Fitting an antibody to a CsbD-like protein

A small helical protein covered in charged side chains poses an awkward problem for a binder. Its charges are well solvated by water, so burying them is costly unless each finds a partner, and where acids and bases sit side by side, a group that attracts one may repel its neighbour. The target here, a CsbD-like domain-containing protein from Roseobacteraceae, presents such a surface.

The target sequence is: MDQDRIEGNWTQIKGKLREIYGDLTDDDLEEARGEREQMIGRLQAKVGKDKDEVRRDVDNILSGY

The starting antibody Fv is: VH: QVQLVQSGAEVKKPGSSVKVSCKASGGTSNSKAFSWVRQAPGQGLEWMGWINDYTGRTNYAQKFQGRVIITADESSNTAYMELNSLKSEDTAVYYCAKHIYYTDDSTGVPLNVGLDIWGQGTMVTVSS VL: DIVLTQTPLSLPVSLGDQASISCRSSQSLVDSDGFTWLHWYLQKPGQSPKLLIYKASNRASGVPDRFSGSGSGTDFTLKISRVEAEDLGVYFCSQDMFSRPVTFGAGTKLELK

Predicted structure:
Amino acid sequence: MDQDRIEGNWTQIKGKLREIYGDLTDDDLEEARGEREQMIGRLQAKVGKDKDEVRRDVDNILSGY
Amino acid sequence: QVQLVQSGAEVKKPGSSVKVSCKASGGTSNSKAFSWVRQAPGQGLEWMGWINDYTGRTNYAQKFQGRVIITADESSNTAYMELNSLKSEDTAVYYCAKHIYYTDDSTGVPLNVGLDIWGQGTMVTVSS
Amino acid sequence: DIVLTQTPLSLPVSLGDQASISCRSSQSLVDSDGFTWLHWYLQKPGQSPKLLIYKASNRASGVPDRFSGSGSGTDFTLKISRVEAEDLGVYFCSQDMFSRPVTFGAGTKLELK
Repeated sequence: MDQDRIEGNWTQIKGKLREIYGDLTDDDLEEARGEREQMIGRLQAKVGKDKDEVRRDVDNILSGY
Repeated sequence: QVQLVQSGAEVKKPGSSVKVSCKASGGTSNSKAFSWVRQAPGQGLEWMGWINDYTGRTNYAQKFQGRVIITADESSNTAYMELNSLKSEDTAVYYCAKHIYYTDDSTGVPLNVGLDIWGQGTMVTVSS
Repeated sequence: DIVLTQTPLSLPVSLGDQASISCRSSQSLVDSDGFTWLHWYLQKPGQSPKLLIYKASNRASGVPDRFSGSGSGTDFTLKISRVEAEDLGVYFCSQDMFSRPVTFGAGTKLELK
């Protein structure tokens, strides 16, 4: 997924992230905003899950956009 | 549709502990969090805390910090709330609840609709 | 914690009356996308609470259109245009602004005069 599609769908992508990581604040999600690899790394730091699990979660979400 | 079924009523003595279970069944909730809310007789609703059963992270209301332990078993879709050092003021109905997310058809945005699914409640009576 | 102040705490009505319930938040409930995280619940005697209005103004499934919610920021109102017997009970406003502690208003008991 390219950066333009992430930017154009960020509100929808945040909603999907809240379903999985509902304990994250809006500030947490806005801090994670970025290109795919940046988002994975920033989310991983916040949720404390295995890197491959976070990557899988993000990729599943992004596949719909 | 997801249903939340709670364990049965309990009568406890002051100073003891109670552990209430909440099993999700009948489908998969698109929210990973279980909230616990209590209601003393004739009183309002009081949020106690929450667990995300996917990440294991908890958040407790400050009033209950140090007395409440919320746990979850993802494999059985069950959450638990344990309240320690019980007092008569802890006599209440204890509810578990979960959010539902709906994707708004016009925007495509998944929206949290608040606590849409509630268990039937578990009465806990603390008497000396 | 975000404090929600409901008024009135008791609202005696006759069937067919219009009813109006207020909820005021100690801080804004609007997120970075402009969504408002204020919900209304109805609890009938002996029952679990049921979601009535979500995100200030959206009726939950199966909720009659005589219920409406309005407001933004910190001041919110729930209105019932024509009270019916099935509407009696206790109404709670609540906020769940992400992982912040969820809080509830004290409740408004809608009861017959």

Heavy- and light-chain residues carry the prefixes H: and L:, and target residues carry none. Numbering is sequential along each chain. All structures and changes in binding are computed predictions, not measurements.

The first step makes the swaps H:I100→V, L:M97→F and L:S99→P. Of the old residues, only L:S99 in CDR-L3 touches the target steadily, lying against D23 and hydrogen bonding to its backbone. The set is predicted to be beneficial and becomes the current lead. Proline gives up the bond and rests on T25. It may also stiffen the loop, though its effect cannot be separated from those of its companions.

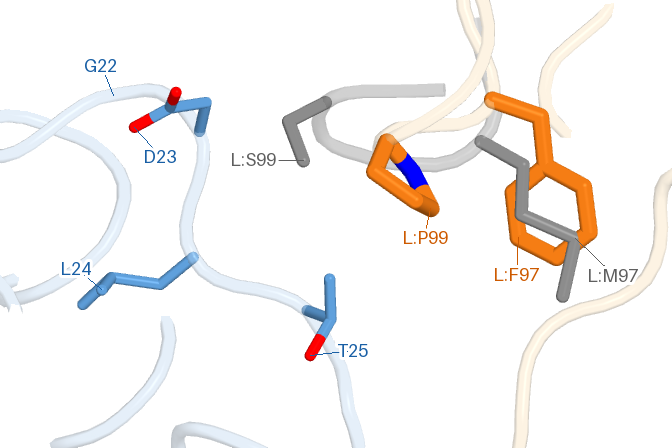
L:S99→P and L:M97→F near D23 and T25, with old side chains gray, new ones orange and target residues blue. The close-ups each come from a single predicted structure, whose polar contacts are dashed; a bond that most other predictions lack is treated as absent in the text.

Next come H:T55→F, H:Y101→I and L:S32→Y. H:T55 lies against Y21, H:Y101 covers R18 and E19, and L:S32 grazes K14 and D26. The variant is predicted to bind far more weakly and is dropped. It cannot be placed reliably on the target, so crowding by the new rings is only a conjecture.

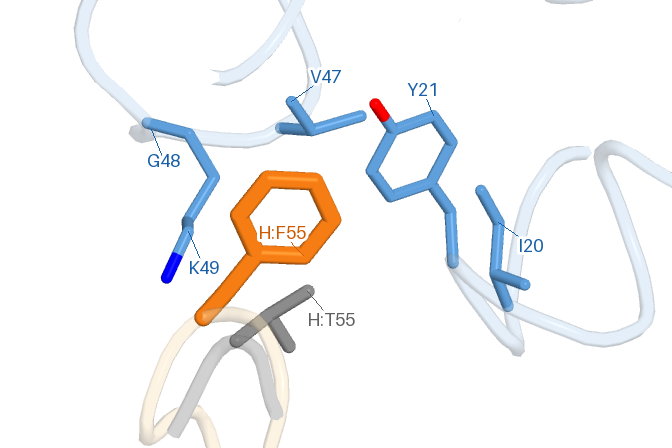
H:T55→F near Y21 and K49, overlaid on the lead's pose.

The third step pairs H:R57→K with H:P110→N. The CDR-H2 arginine forms a salt bridge with D23 and bonds to the K46 backbone, while the CDR-H3 proline sits on Q12, G15 and K16. The pair is predicted to be neutral, and the lead stands. Lysine keeps both polar links, suggesting that either cation can serve. Asparagine still covers G15 and K16 and adds a hydrogen bond to E19.

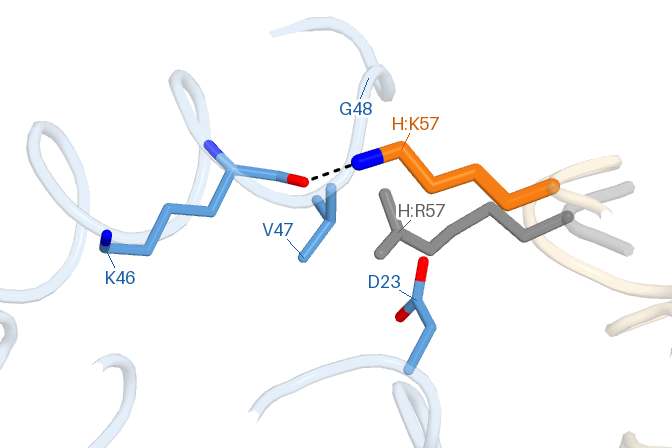
H:R57→K beside D23, K46 and V47.

H:Y101→F removes the hydroxyl from the CDR-H3 ring over R18 and E19, and L:P101→S alters a position with no steady contact. This variant is predicted to bind more tightly and takes the lead. Phenylalanine covers the same residues, so the hydroxyl appears dispensable. L:R100 now bonds to the D23 backbone and forms a salt bridge with D28, perhaps because replacing the adjacent proline lets CDR-L3 adjust.

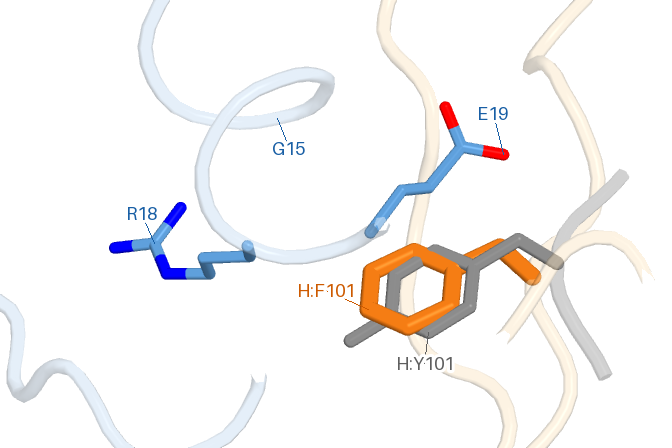
H:Y101→F beside G15, R18 and E19.

The fifth step combines H:V109→L, at a CDR-H3 contact with T11 and Q12, and L:W37→K, at a framework ring lying against R18. It is predicted to be strongly deleterious and is discarded. No dependable complex emerges. Putting a cation beside R18 is a plausible cause, although the longer leucine may also fit poorly.

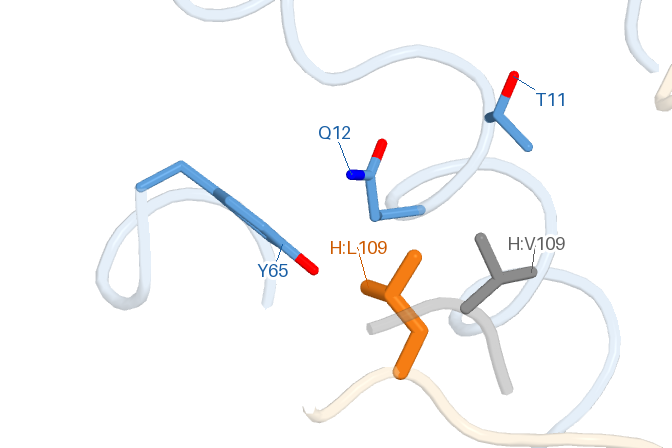
H:V109→L near T11 and Q12, overlaid on the lead's pose.

Three side chains grow in H:T55→W, H:F101→W and L:D33→E. The threonine touches Y21 and K49, the phenylalanine touches R18 and E19, and the CDR-L1 aspartate bonds to T11 and pairs with K14. The result is predicted to bind much more weakly, so the lead is unchanged. All three replacements keep those partners, but H:Y54 leaves K49 and H:N59 loses its hydrogen bond to D23. These modest changes do not readily explain so large a loss.

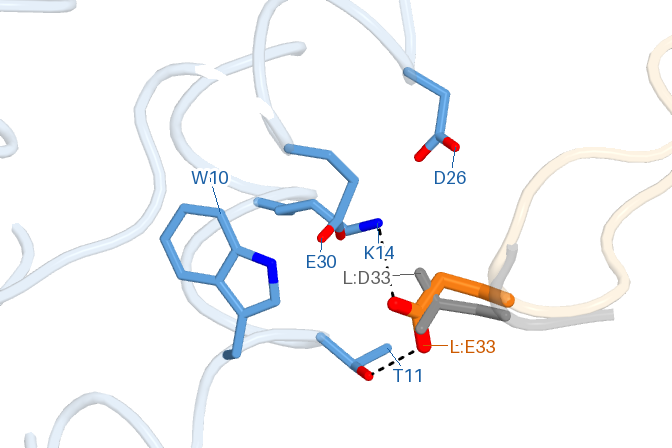
L:D33→E among T11, K14, D26 and E30.

H:F101→W, over R18 and E19, is then tried with H:N52→L, which replaces a CDR-H2 amide bonded to the backbone of I20 and Y21. The pair is predicted to be beneficial and is carried forward. Leucine lies across G22 and D23, where the absence of a glycine side chain may let a nonpolar group approach closely. Tryptophan keeps the old ring's contacts, and its acceptance here points to the other swaps, or their combination, as the trouble in the previous step.

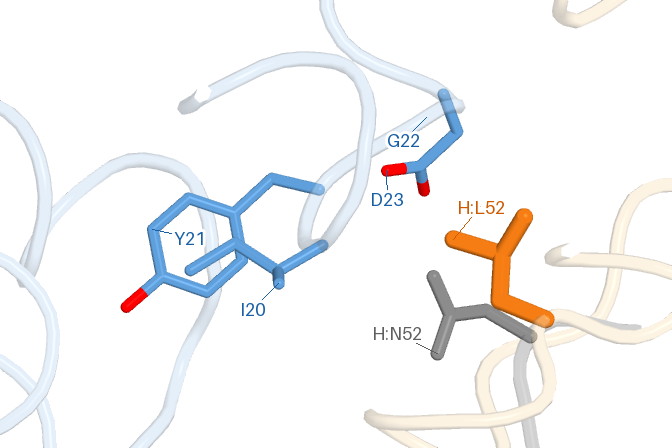
H:N52→L beside I20, Y21, G22 and D23.

The eighth step makes H:A33→N and H:H99→D, both at positions without steady target contact, and reverses the ring over R18 and E19 with H:W101→F. The variant is predicted to bind more tightly and becomes the current lead. Its contacts are unchanged and offer no explanation. An indirect effect on loop shape is possible.

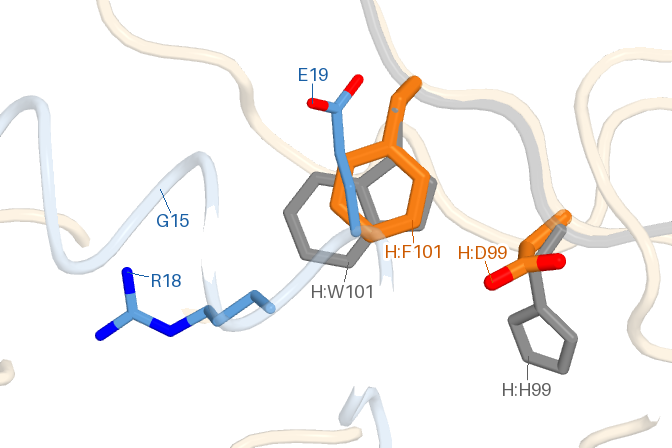
H:W101→F and H:H99→D with G15, R18 and E19.

H:L52→S, H:R57→Y and L:P99→A all alter residues around D23. The leucine also touches G22 and the proline T25, while the arginine supplies a salt bridge and bonds to the V47 backbone. Together they are predicted to be highly deleterious and are not kept. Serine loses steady contact, alanine only brushes the loop, and tyrosine keeps the V47 bond without the salt bridge. The links from H:N59 to D23 and L:D31 to R18 also disappear. Lost packing and lost charge pairing probably both contribute.

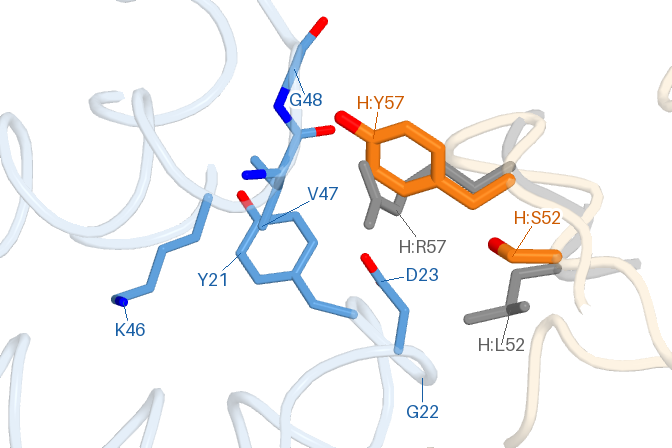
H:R57→Y and H:L52→S around G22, D23 and V47.

Within CDR-H2, H:Y54→I replaces a ring that touches I20 and hydrogen bonds to D57, and H:N59→R replaces an amide bonded to D23. The variant is predicted to bind more weakly, and the lead holds. Arginine gains a salt bridge to D23, but isoleucine makes no lasting contact and H:T55 slips off Y21. The added ion pair apparently cannot make up for those losses.

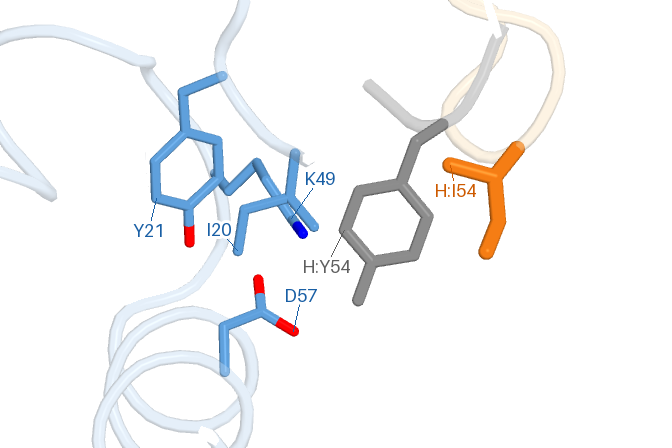
H:Y54→I near I20, Y21 and D57.

The next swaps are H:N59→H and L:R100→S. Both old residues hydrogen bond to D23, the arginine through the target's backbone, and the arginine also pairs with D28. The step is predicted to be strongly deleterious and is set aside. Neither replacement holds on to the target, the binder shifts, and CDR-H2 loses packing against I20, Y21 and D23. The original polar links may help fix the orientation of the whole Fv.

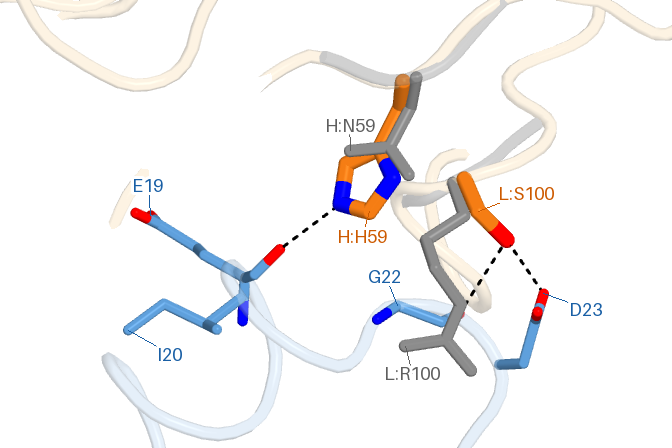
L:R100→S and H:N59→H near G22 and D23, with the earlier binder overlaid on the new pose.

H:L52→Y enlarges the residue on G22 and D23, while L:R100→P replaces the partner of D23 and D28. This design is predicted to bind far more weakly and is dropped. Tyrosine spreads over I20, Y21 and G22 and bonds to the E19 backbone, but proline has no steady contact, L:F98 leaves T25 and L:D31 loses its bridge to R18. Removal of L:R100 is common to this step and the preceding one, which implicates it without isolating it.

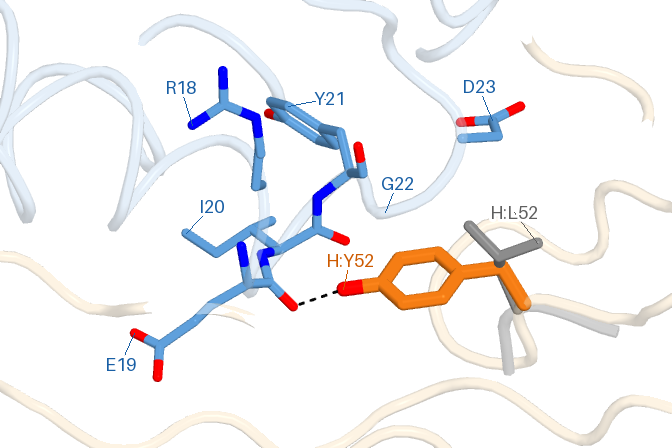
H:L52→Y along E19, I20, Y21 and G22.

H:V109→T and L:D33→W both change neighbours of T11. The valine also touches Q12, and the aspartate bonds to T11 and pairs with K14, despite the like charge of D26 nearby. The pair is predicted to be severely deleterious, leaving the lead in place. The modelled complex is too uncertain to read, but an indole cannot pair with K14 as a carboxylate does, and threonine makes a nonpolar contact more polar.

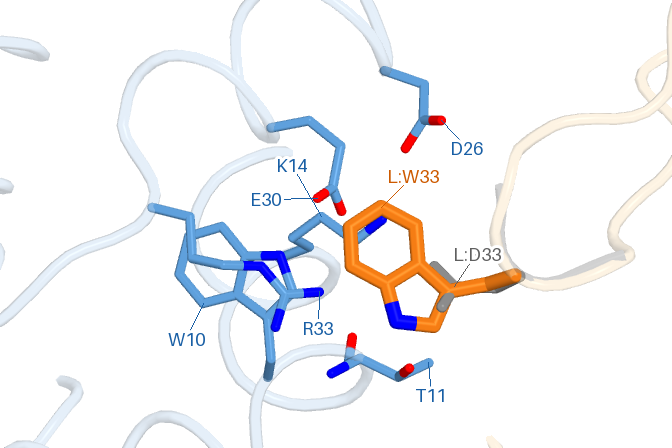
L:D33→W near T11, K14 and D26, overlaid on the lead's pose.

Back in CDR-H2, H:T55→V changes the residue on Y21, and H:R57→F changes the cation linking D23 to the V47 backbone. The variant is predicted to bind much more weakly and is rejected. Its placement is uncertain, but phenylalanine can supply neither of the arginine's polar interactions, which is a likely cost.

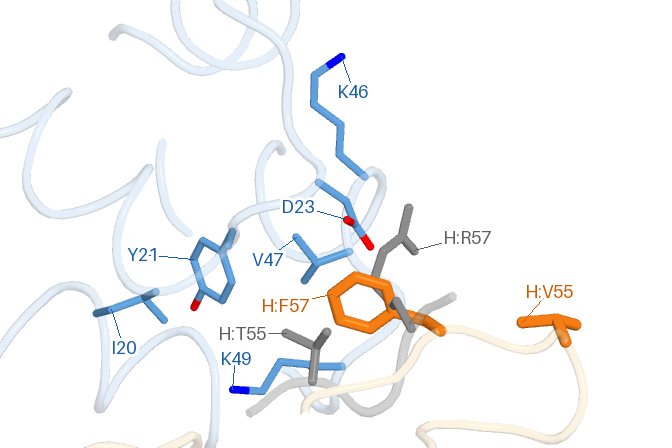
H:R57→F and H:T55→V with Y21, D23 and V47.

H:T55→I and H:R57→L offer aliphatic groups to the same contacts at Y21, D23 and V47. They too are predicted to be strongly deleterious and are not retained. Again no reliable complex results. This fits a need for positive charge at H:57, though both steps also remove the hydroxyl of H:T55.

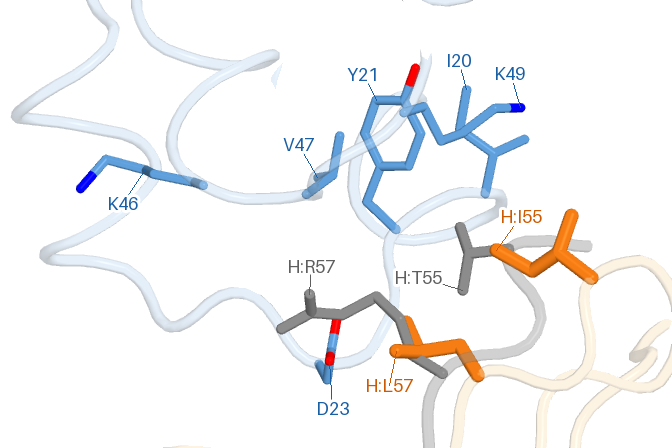
H:R57→L and H:T55→I near Y21, D23 and V47, overlaid on the lead's pose.

In CDR-H3, H:F101→K replaces the ring on R18 and E19, and H:P110→S replaces the proline on G15, K16 and E19. The design is predicted to bind far more weakly, and the lead stays. Lysine touches E19 but comes near the positive K16, and serine merely skims G15. Charge repulsion and poorer coverage of the helix are the likely penalties.

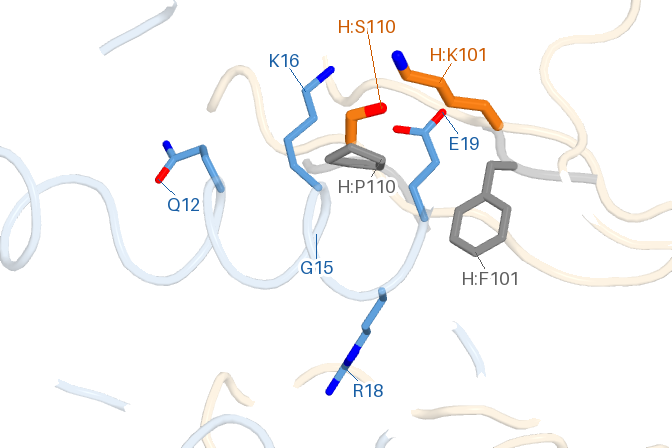
H:F101→K and H:P110→S along G15, K16, R18 and E19.

H:Y54→R alters the contact with I20 and D57, while L:S32→V replaces a CDR-L1 serine now hydrogen bonded to K14, D26 and E30. The combination is predicted to be highly deleterious and is discarded. Arginine hardly reaches I20 or D57, despite a charge that complements the latter. Valine touches E30 but keeps only the bond from its own backbone to D26. Either lost hydroxyl could matter.

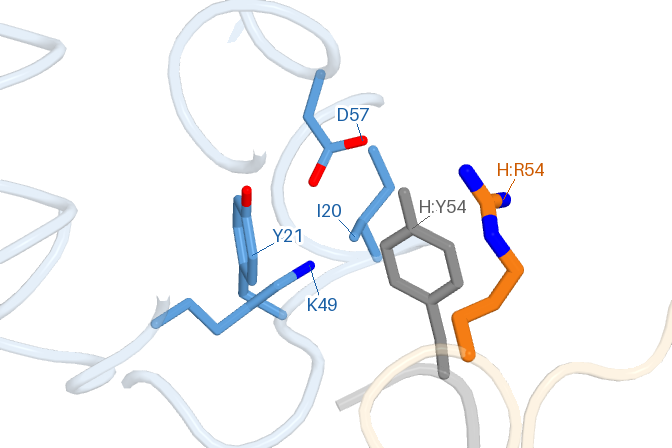
H:Y54→R near I20, K49 and D57.

Another step joins H:R57→K, H:P110→H and L:F97→L. The arginine engages D23 and V47, the proline covers G15, K16 and E19, and the phenylalanine brushes T25. The variant is predicted to bind more weakly and is not adopted. Lysine keeps the salt bridge and histidine adds a bond to E19, but leucine makes no steady contact, H:N59 releases D23 and L:F98 leaves T25. Since lysine is tolerated in the third step, the other swaps are the likelier causes.

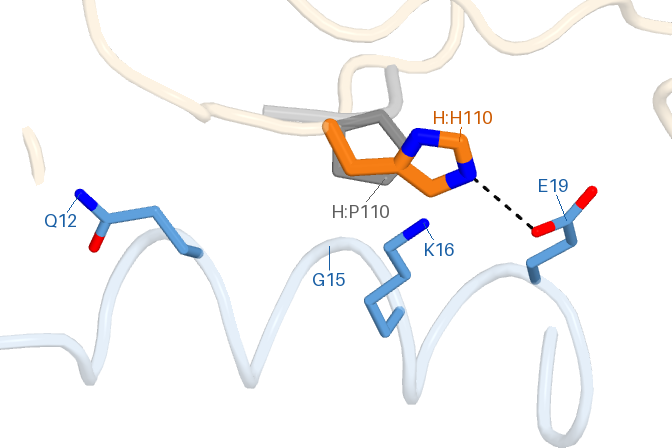
H:P110→H beside G15, K16 and E19.

The best design overall is therefore the lead from the eighth step. It carries H:A33→N, H:N52→L, H:H99→D, H:I100→V, H:Y101→F, L:M97→F, L:S99→P and L:P101→S. It is predicted to bind far more tightly than the start, and its interface is modelled with confidence.

Its sequence is: VH: QVQLVQSGAEVKKPGSSVKVSCKASGGTSNSKNFSWVRQAPGQGLEWMGWILDYTGRTNYAQKFQGRVIITADESSNTAYMELNSLKSEDTAVYYCAKDVFYTDDSTGVPLNVGLDIWGQGTMVTVSS VL: DIVLTQTPLSLPVSLGDQASISCRSSQSLVDSDGFTWLHWYLQKPGQSPKLLIYKASNRASGVPDRFSGSGSGTDFTLKISRVEAEDLGVYFCSQDFFPRSVTFGAGTKLELK

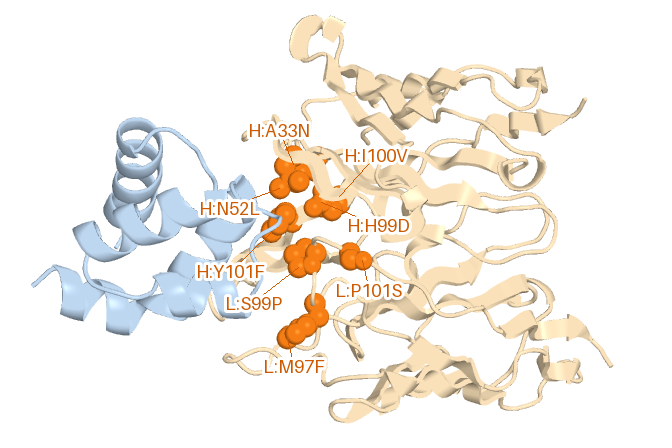
The final complex, with the target pale blue, the binder pale orange and side chains that differ from the start as orange spheres.

The predictions favor a binder that surrounds the target loop from G22 to T25 with both packing and polar partners. H:W50, H:L52, L:F98 and L:P99 supply the nonpolar surface. A cation at H:57, arginine or apparently lysine, pairs with D23, the amide of H:N59 bonds to it, and L:R100 ties its backbone to D28. Nearby, tyrosine at H:54 reaches I20 and D57, and threonine at H:55 rests on Y21.

Along the helix from T11 to E19, the favored groups are an aromatic ring at H:101, tryptophan at L:37, and compact valine and proline at H:109 and H:110. Short polar side chains at L:31, L:32 and L:33 meet R18, K14 and their neighbours.

Because the swaps come in groups, these preferences are inferences. The designs predicted to fare worst strip the cations facing D23 and D28, put lysine in place of the rings on R18, or make small polar contact residues bulkier or more hydrophobic. An added hydrogen bond or salt bridge is no assurance of tighter predicted binding when established contacts are lost along with it.